Engineer: The target is a bacterial (2Fe-2S) ferredoxin domain-containing protein: MVIQVCIGSACHLKGSYEVIQTLKGLIITHGLEKKVTLQSSFCLGICGKSVSIKVDDQVLSLKPDEVVDFFEKNVLEVING

The starting antibody Fv is: VH: QVQLVQSGAEVKKPGASVKVSCKASGYTSDGNIMHWVRQAPGQGLEWMGRILVSLNITKYAPRLQDRVTMTRDTSTSTVYMELSSLRSEDTAVYYCASRVDRHLYWGQGTTVTVSS VL: DVVMTQSPLSLPVTLGQPASISCKSSQSLVNLNGRTLLNWFQQRPGQSPRRLIYQASNRSPGVPDRFSGSGSGTDFTLKISRVEAEDVGVYYCLQTNYTPFLFGQGTRLEIK

Here is the predicted structure of the unmutated complex.
């Protein structure tokens, strides 16, 4: 699984640093460093109301306080079931 | 073997608080998400909230948000659920539950009785 | 909040006959990866709940193959192909696609 987080100026103001740090913590504490690749990108082609992220080939917007719920339902559920 | 062992039954008066513990054993992951679910006598299941143990990040059901607090002690692999301002309607069995790998484990339940 | 509606609420069944329980959600339970985050639980008298089905149709480890789940989107069904005496209890659906997580009201299965 590849997760890309937008670090462009607009996404930075919307909290991309917090999203990245929370995702890093979740990946490390769940032992998923070999199964989940976290990357940054300046342009994902879609600007939302929050931080733009890309999960494999899908783009979505994610607020910093939504990261734990996103991870449980879209990462842990897929990898662990 | 994974186990979730909860603290014993409690009897409380209205207006008091209760703190239920859930001790995890038999696995080595620090990154567990611990959920709490309760069941009043003869009623269905109600999700209360969850805690991401490793990062101490909580989310509570809106109906309980003002009265519930979840905490953890990573040194003892224990999670706590505290419910304040108890009412008779809080009489229930309280469960902790966690996903470990592809399995969902439940504690044995803790009966909390709120009576005058 | 997502509303979860189970039917029937009471289900008397003859031993050896099939049983079917419906669960409907007010919103789609399909996640980003196309997985349907609908679960089925069994609670036997005096016991903690046990997950039977996850992601709408997958049996949890150790669950007999007489239990099956189907459906997608908003309409779901739990089936027991041949009811056994040990199947007595209450069955709940649970959606985990949105917080707060919400259970259905429960379906009480009894042997007539």
């Amino acid at each position: 699984m590849v997760i890309q987080v937008c670090i462009g100026s607009a996404c930075h103001l919307k909290g991309s640093y917090e999203v990245i740090q929370t995702l890093k913590g979740l990946i490390i504490t769940h032992g998923l460093e070999k199964k989940v690749t976290l990357q940054s990108s300046f342009c994902l082609g879609i600007c939302g109301k929050s931080v733009s992220i890309k999960v494999d080939d899908q783009v979505l917007s994610l607020k910093p306080d939504e990261v734990v719920d996103f991870f449980e339902k879209n990462v842990l559920e897929v990898i662990n079931g | 073997q994974v186990q979730l062992v909860q603290s014993g039954a409690e009897v409380k008066k209205p207006g008091a608080s209760v703190k239920v513990s859930c001790k995890a054993s038999g696995y080595t992951s620090d990154g567990n998400i611990m959920h709490w679910v309760r069941q009043a006598p003869g009623q269905g299941l109600e999700w209360m909230g969850r805690i991401l143990v490793s990062l101490n990040i909580t989310k509570y059901a809106p109906r309980l948000q003002d009265r519930v607090t979840m905490t953890r002690d990573t040194s003892t692999s224990t999670v706590y659920m505290e419910l304040s301002s108890l009412r008779s309607e809080d009489t229930a069995v309280y469960y902790c539950a966690s996903r470990v790998d592809r399995h969902l484990y439940w504690g044995q339940g803790t009966t909390v009785t709120v009576s005058s | 909040d997502v509303v979860m509606t189970q039917s029937p609420l009471s289900l008397p069944v003859t031993l050896g006959q099939p049983a079917s329980i419906s669960c409907k959600s007010s919103q789609s339970l399909v996640n980003l990866n196309g997985r349907t985050l609908l679960n089925w639980f069994q609670q036997r008298p005096g016991q903690s709940p046990r997950r039977l089905i996850y992601q709408a149709s997958n049996r949890s480890p150790g669950v007999p193959d007489r239990f099956s789940g189907s459906g997608s989107g908003t309409d779901f069904t739990l089936k027991i192909s041949r009811v056994e005496a040990e199947d007595v209890g209450v069955y709940y659906c649970l959606q985990t696609n949105y917080t707060p997580f919400l259970f259905g009201q429960g379906t009480r299965l009894e042997i007539k």

Where does it sit?

Analyst: Mainly on helices spanning the target's Gln21 to His30 and Asp65 to Asn80, plus a strand around Leu60. Numbering is sequential along each chain, and residues without VH or VL are the target's. All structures and binding effects here are predictions from modelled interfaces, not measurements.

Engineer: VH Arg99 salt-bridges Glu77, and VL Thr99 grazes Asp69. Do VH Arg99→Ile and VL Thr99→Lys strengthen or weaken the complex?

Analyst: They are predicted to weaken it, and no reliable pose emerges. Isoleucine cannot pair with Glu77's charge, a plausible cost.

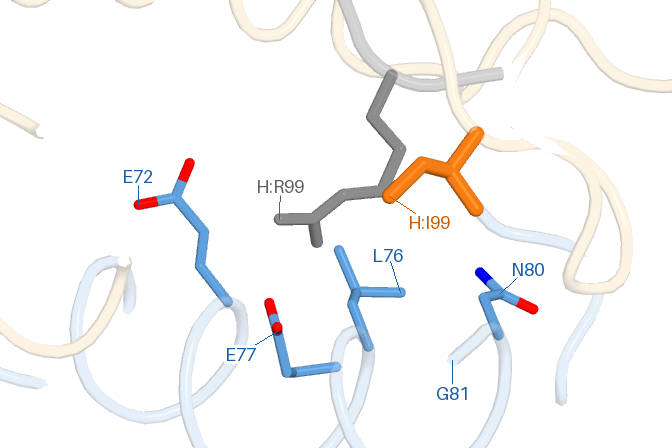
VH Arg99→Ile near Glu72 and Glu77, with the old side chain gray, the new one orange and target residues blue. Throughout, dashed lines are the polar contacts of just the one model drawn; the text goes by what most predictions agree on, which may be fewer bonds.

Engineer: VH Ser54 rests against Thr29, and VL Tyr54 against Gly81. Is VH Ser54→Asn with VL Tyr54→Gly an improvement?

Analyst: No, a predicted step backward, with the placement uncertain. Losing the aromatic ring may leave Gly81 uncovered.

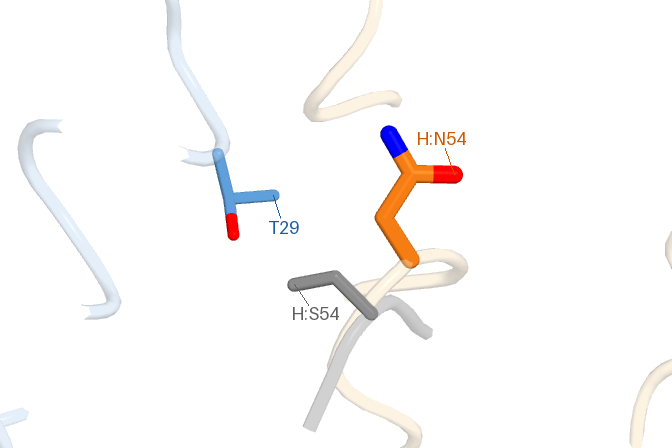
VH Ser54→Asn beside Thr29.

Engineer: VH Ser29 skims Thr29, while VH Leu52 packs against Leu26 and Val68. Is VH Ser29→Ile with VH Leu52→Gly predicted to bind less well?

Analyst: Yes, weaker binding is predicted, without a trustworthy pose. Glycine probably leaves that hydrophobic patch unfilled.

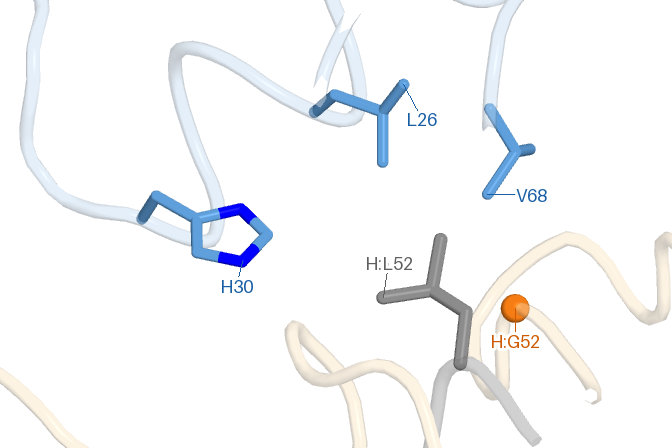
VH Leu52→Gly with Leu26, His30 and Val68.

Engineer: At the same positions, is VH Ser29→Lys with VH Leu52→Ile expected to enhance or reduce affinity?

Analyst: A large reduction is expected, again with no dependable pose. Isoleucine's early branching may fit poorly, but the lysine could equally be responsible.

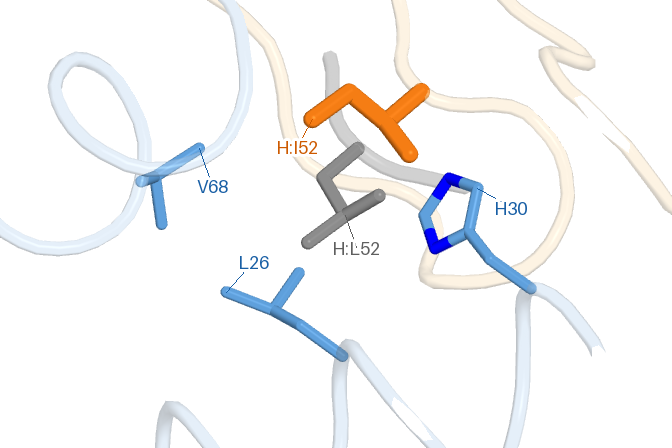
VH Leu52→Ile with Leu26, His30 and Val68.

Engineer: VH Ile33 lies against Glu72, and VH Ile57 against Val68. Do VH Ile33→Thr and VH Ile57→Thr make a weaker or stronger partner?

Analyst: Far weaker, the prediction suggests, and its position is unresolved. Smaller, more polar threonines likely give up useful packing.

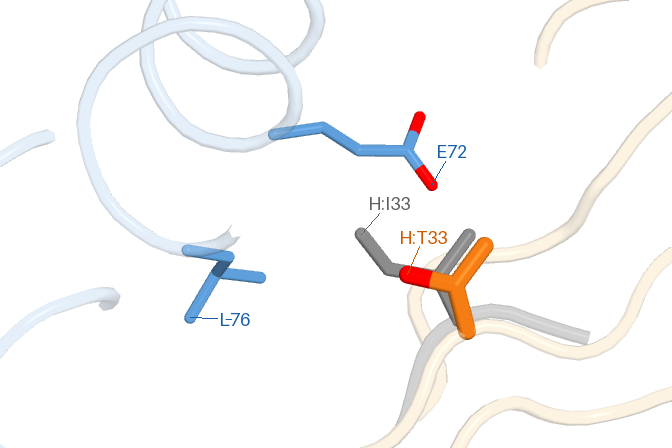
VH Ile33→Thr near Glu72 and Leu76, laid onto the earlier design's pose.

Engineer: VH Leu55 touches Leu26, and VH Lys59 salt-bridges Asp69. What do VH Leu55→Met and VH Lys59→Arg do to the complex?

Analyst: They strengthen it in the model, so this mutant becomes the baseline. VH Met55 reaches Thr22, while VH Arg59 keeps the salt bridge and hydrogen-bonds to Asp65's backbone. Methionine's flexible reach and arginine's extra donors could both help.

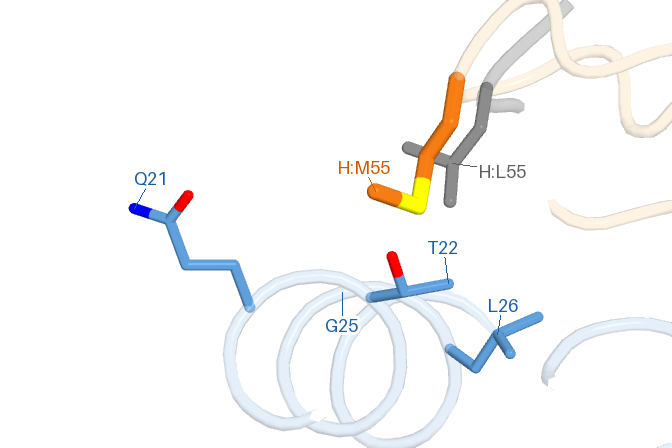
VH Leu55→Met among Gln21, Thr22, Gly25 and Leu26.

Engineer: VH Met55 now meets Thr22, and VH Arg102 brushes Asn80. Does VH Met55→Ser with VH Arg102→Leu improve on that?

Analyst: No, it is predicted to be much worse. The antibody shifts, with VH Ser55 hydrogen-bonding to His30 and VH Leu102 to Asn80, backbone to backbone. VH Ile33 and VH His35 lose Glu72, and VH Arg50 leaves Val68. The new contacts apparently cannot repay those losses.

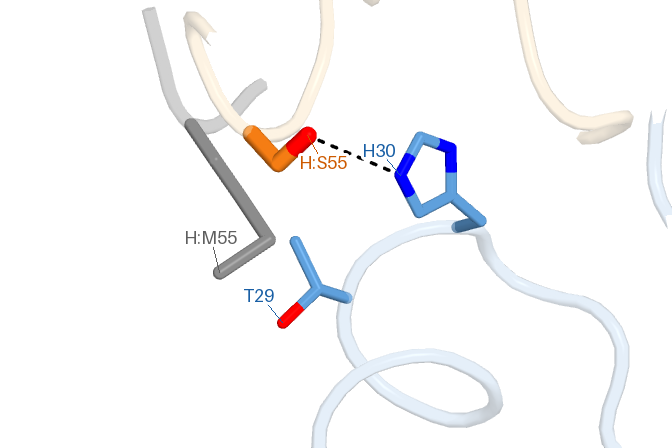
VH Met55→Ser near Thr29 and His30, with the old binder laid onto the new pose.

Engineer: VL Gln55 hydrogen-bonds to Glu77's side chain and backbone, and VL Asn97's backbone bonds to Lys73. Is poorer binding expected from VL Gln55→Leu with VL Asn97→Tyr?

Analyst: Yes, far poorer in the model. VL Tyr97 keeps its backbone bond and packs against Lys73, but VL Leu55 merely rests on Glu77. Losing both hydrogen bonds there is the likely cost.

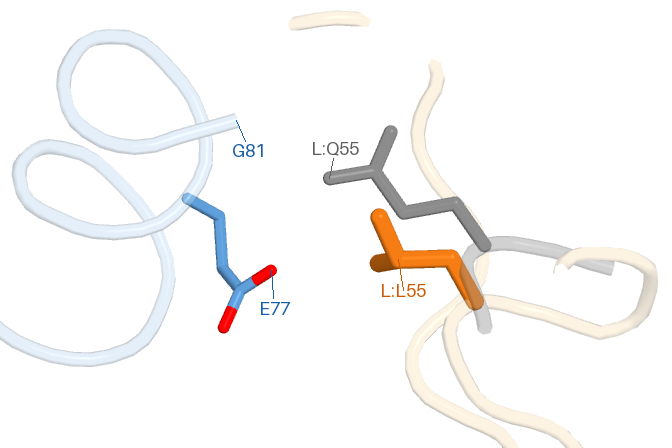
VL Gln55→Leu beside Glu77 and Gly81.

Engineer: VH Ser54 only grazes Thr29 in this baseline. Is VH Ser54→Leu with VL Gln55→Lys, again facing Glu77, predicted to be affinity-enhancing or affinity-reducing?

Analyst: It is expected to be sharply reducing, with no credible pose. An opposite charge may not replace glutamine's bonding geometry, though the bulkier leucine could also interfere.

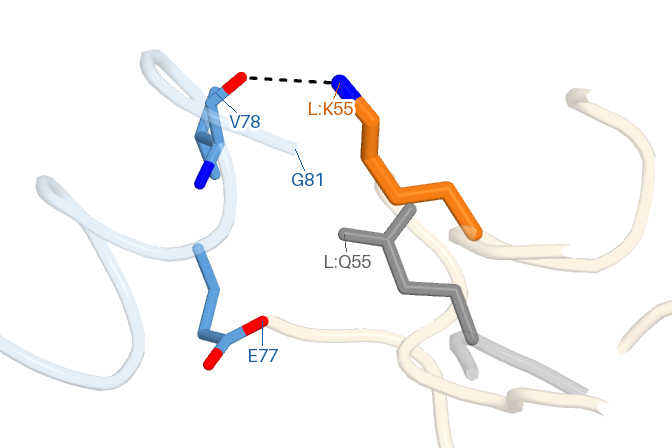
VL Gln55→Lys near Glu77, Val78 and Gly81.

Engineer: Where VL meets Gly81 and Glu77, do VL Tyr54→Trp and VL Gln55→Tyr give a weaker or stronger partner?

Analyst: Much weaker, by prediction, and no firm placement appears. Two enlarged neighbors may crowd the helix end, and the glutamine is gone again.

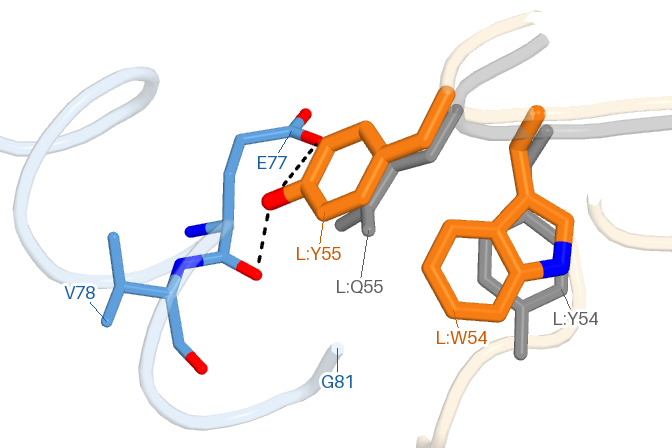
VL Tyr54→Trp and VL Gln55→Tyr near Glu77, Val78 and Gly81.

Engineer: VL Asn31 bonds to Lys73's backbone, and VL Leu37 covers Lys73 and Glu77. Do VL Asn31→Ser and VL Leu37→Tyr strengthen or weaken the complex?

Analyst: They are computed to strengthen it, and both carry forward. VL Tyr37 keeps the packing and takes over the backbone bond, while VL Ser31 hydrogen-bonds to Lys73. VL Asn33 gains a bond to Asn74, though VL Leu32 loses contacts. Tyrosine plausibly suits these long charged side chains by offering both a flat surface and a hydroxyl.

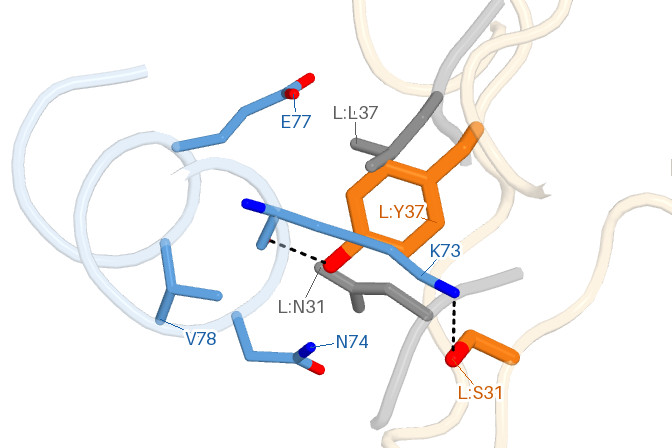
VL Asn31→Ser and VL Leu37→Tyr with Lys73, Asn74 and Glu77.

Engineer: VH Asp30 has no steady contact, and VH Leu52 still sits on Leu26 and Val68. Is VH Asp30→Thr with VH Leu52→Glu an improvement?

Analyst: Yes, a predicted improvement, and the new baseline. VH Glu52 retains that packing and hydrogen-bonds to His30. VH Thr30 bonds to Thr29's backbone, and VH Gly31 and VH Ser54 also bond to Thr29. Glutamate's carbon stem seems to serve the hydrophobic patch while its tip reaches the histidine, though either mutation could drive the gain.

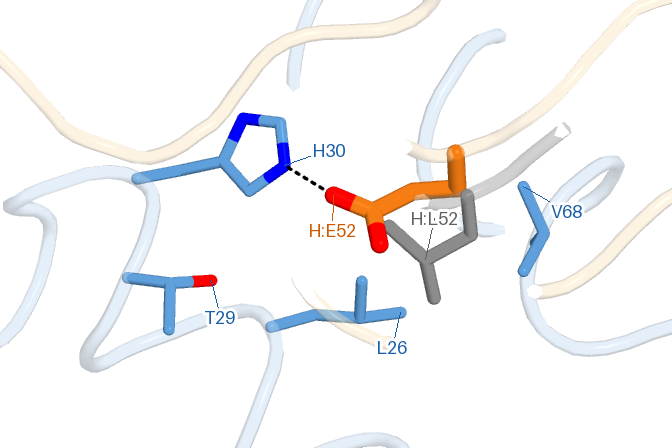
VH Leu52→Glu with Leu26, Thr29, His30 and Val68.

Engineer: VH Asp101 skims Asn80 and Gly81, and VL Leu32 leans on Leu60. Would VH Asp101→Glu with VL Leu32→Ile be expected to bind less well?

Analyst: No, comparable binding is predicted, so the baseline stays. VL Ile32 still meets Leu60, and VH Glu101 hardly reaches Asn80. Both conservative swaps seem tolerated.

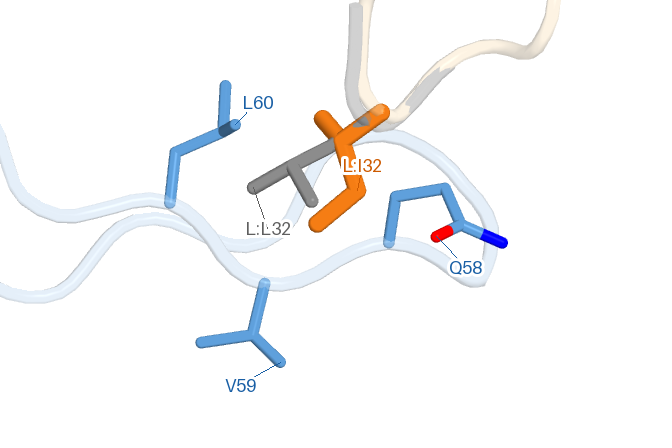
VL Leu32→Ile beside Gln58, Val59 and Leu60.

Engineer: VL Ser31 bonds to Lys73. Does VL Ser31→Asn, alongside VL Leu32→Ile at Leu60, raise or lower the predicted affinity?

Analyst: Neither is expected. The Leu60 contact persists and VL Asn31 bonds to Asn74, but VL Asn33 and VL Asn97 each lose a hydrogen bond. Restoring asparagine costs little, hinting that VL Tyr37 supplied the earlier gain.

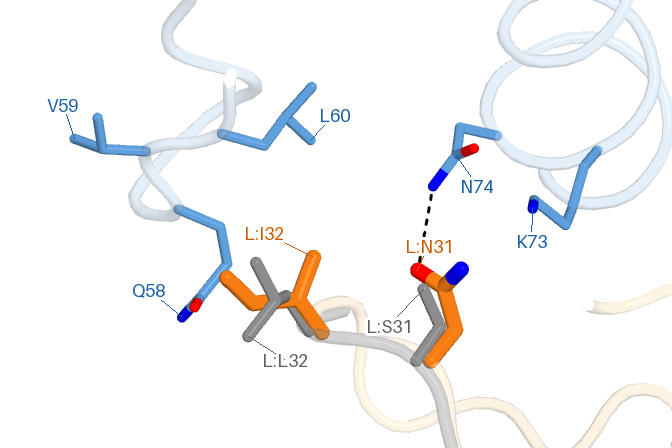
VL Ser31→Asn and VL Leu32→Ile with Leu60, Lys73 and Asn74.

Engineer: With VH Glu52 bonded to His30 and VL Ser31 to Lys73, do VH Glu52→Met and VL Ser31→Leu make a weaker or stronger partner?

Analyst: Far weaker, the model suggests. VH Met52 covers Leu26 and Val68 but cannot keep the His30 bond, and VL Leu31 scarcely meets Lys73. VH Thr30 and VH Gly31 also release Thr29. Packing alone seems a poor substitute for these polar links.

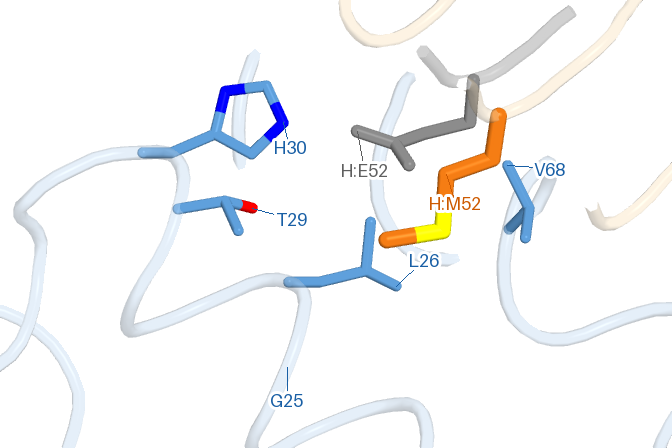
VH Glu52→Met with Leu26, Thr29, His30 and Val68.

Engineer: Returning to the light touch on Asn80 and Gly81 and the bond to Lys73, does VH Asp101→Glu with VL Ser31→Asn strengthen or weaken the complex?

Analyst: It does neither in the prediction, and the baseline holds. VH Glu101 stays peripheral, and VL Asn31 again bonds to Asn74 as its neighbors lose bonds, apparently an even trade.

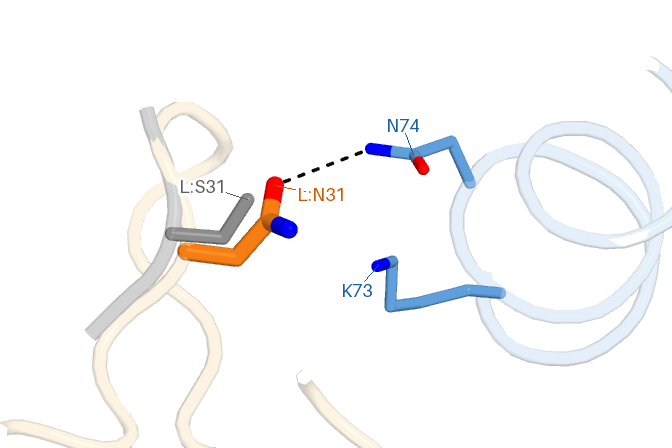
VL Ser31→Asn beside Lys73 and Asn74.

Engineer: Which design is best overall?

Analyst: The one combining VH Asp30→Thr, VH Leu52→Glu, VH Leu55→Met, VH Lys59→Arg, VL Asn31→Ser and VL Leu37→Tyr. It is predicted to bind far better than the start, with a confidently modelled interface: VH: QVQLVQSGAEVKKPGASVKVSCKASGYTSTGNIMHWVRQAPGQGLEWMGRIEVSMNITRYAPRLQDRVTMTRDTSTSTVYMELSSLRSEDTAVYYCASRVDRHLYWGQGTTVTVSS VL: DVVMTQSPLSLPVTLGQPASISCKSSQSLVSLNGRTYLNWFQQRPGQSPRRLIYQASNRSPGVPDRFSGSGSGTDFTLKISRVEAEDVGVYYCLQTNYTPFLFGQGTRLEIK

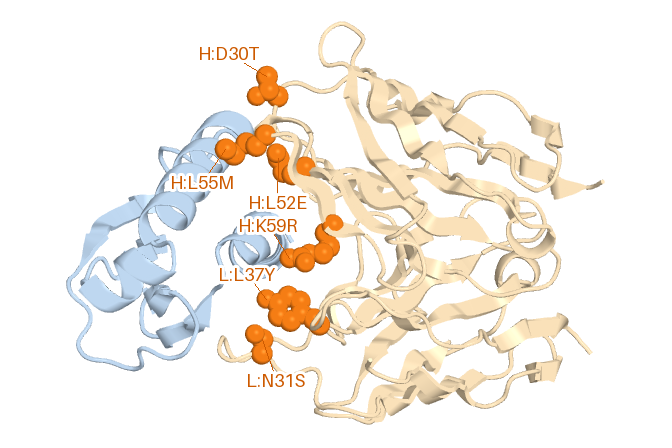
The final complex, with the target pale blue, the binder pale orange and changed side chains as orange spheres.

Engineer: What does this target want from a binder?

Analyst: The predictions favor packing combined with well-placed polar groups, though paired mutations leave individual credit uncertain. Around Thr22, Leu26 and Val68, they favor hydrophobic VH Met55 and VH Ile57, with VH Glu52 also reaching His30 and VH Thr30 bonding to Thr29. Acidic Asp69, Glu72 and Glu77 suit arginines at VH 50, 59 and 99, with VH Ile33 and VH His35 also holding Glu72. Lys73 and Glu77 suit VL Tyr37's ring and hydroxyl and VL Gln55's amide.

There is room for serine or asparagine at VL 31, leucine or isoleucine at VL 32, and either acid at VH 101. The predictions argue against shrinking the packing residues, replacing VL Gln55, or trading salt bridges and hydrogen bonds for purely hydrophobic contact.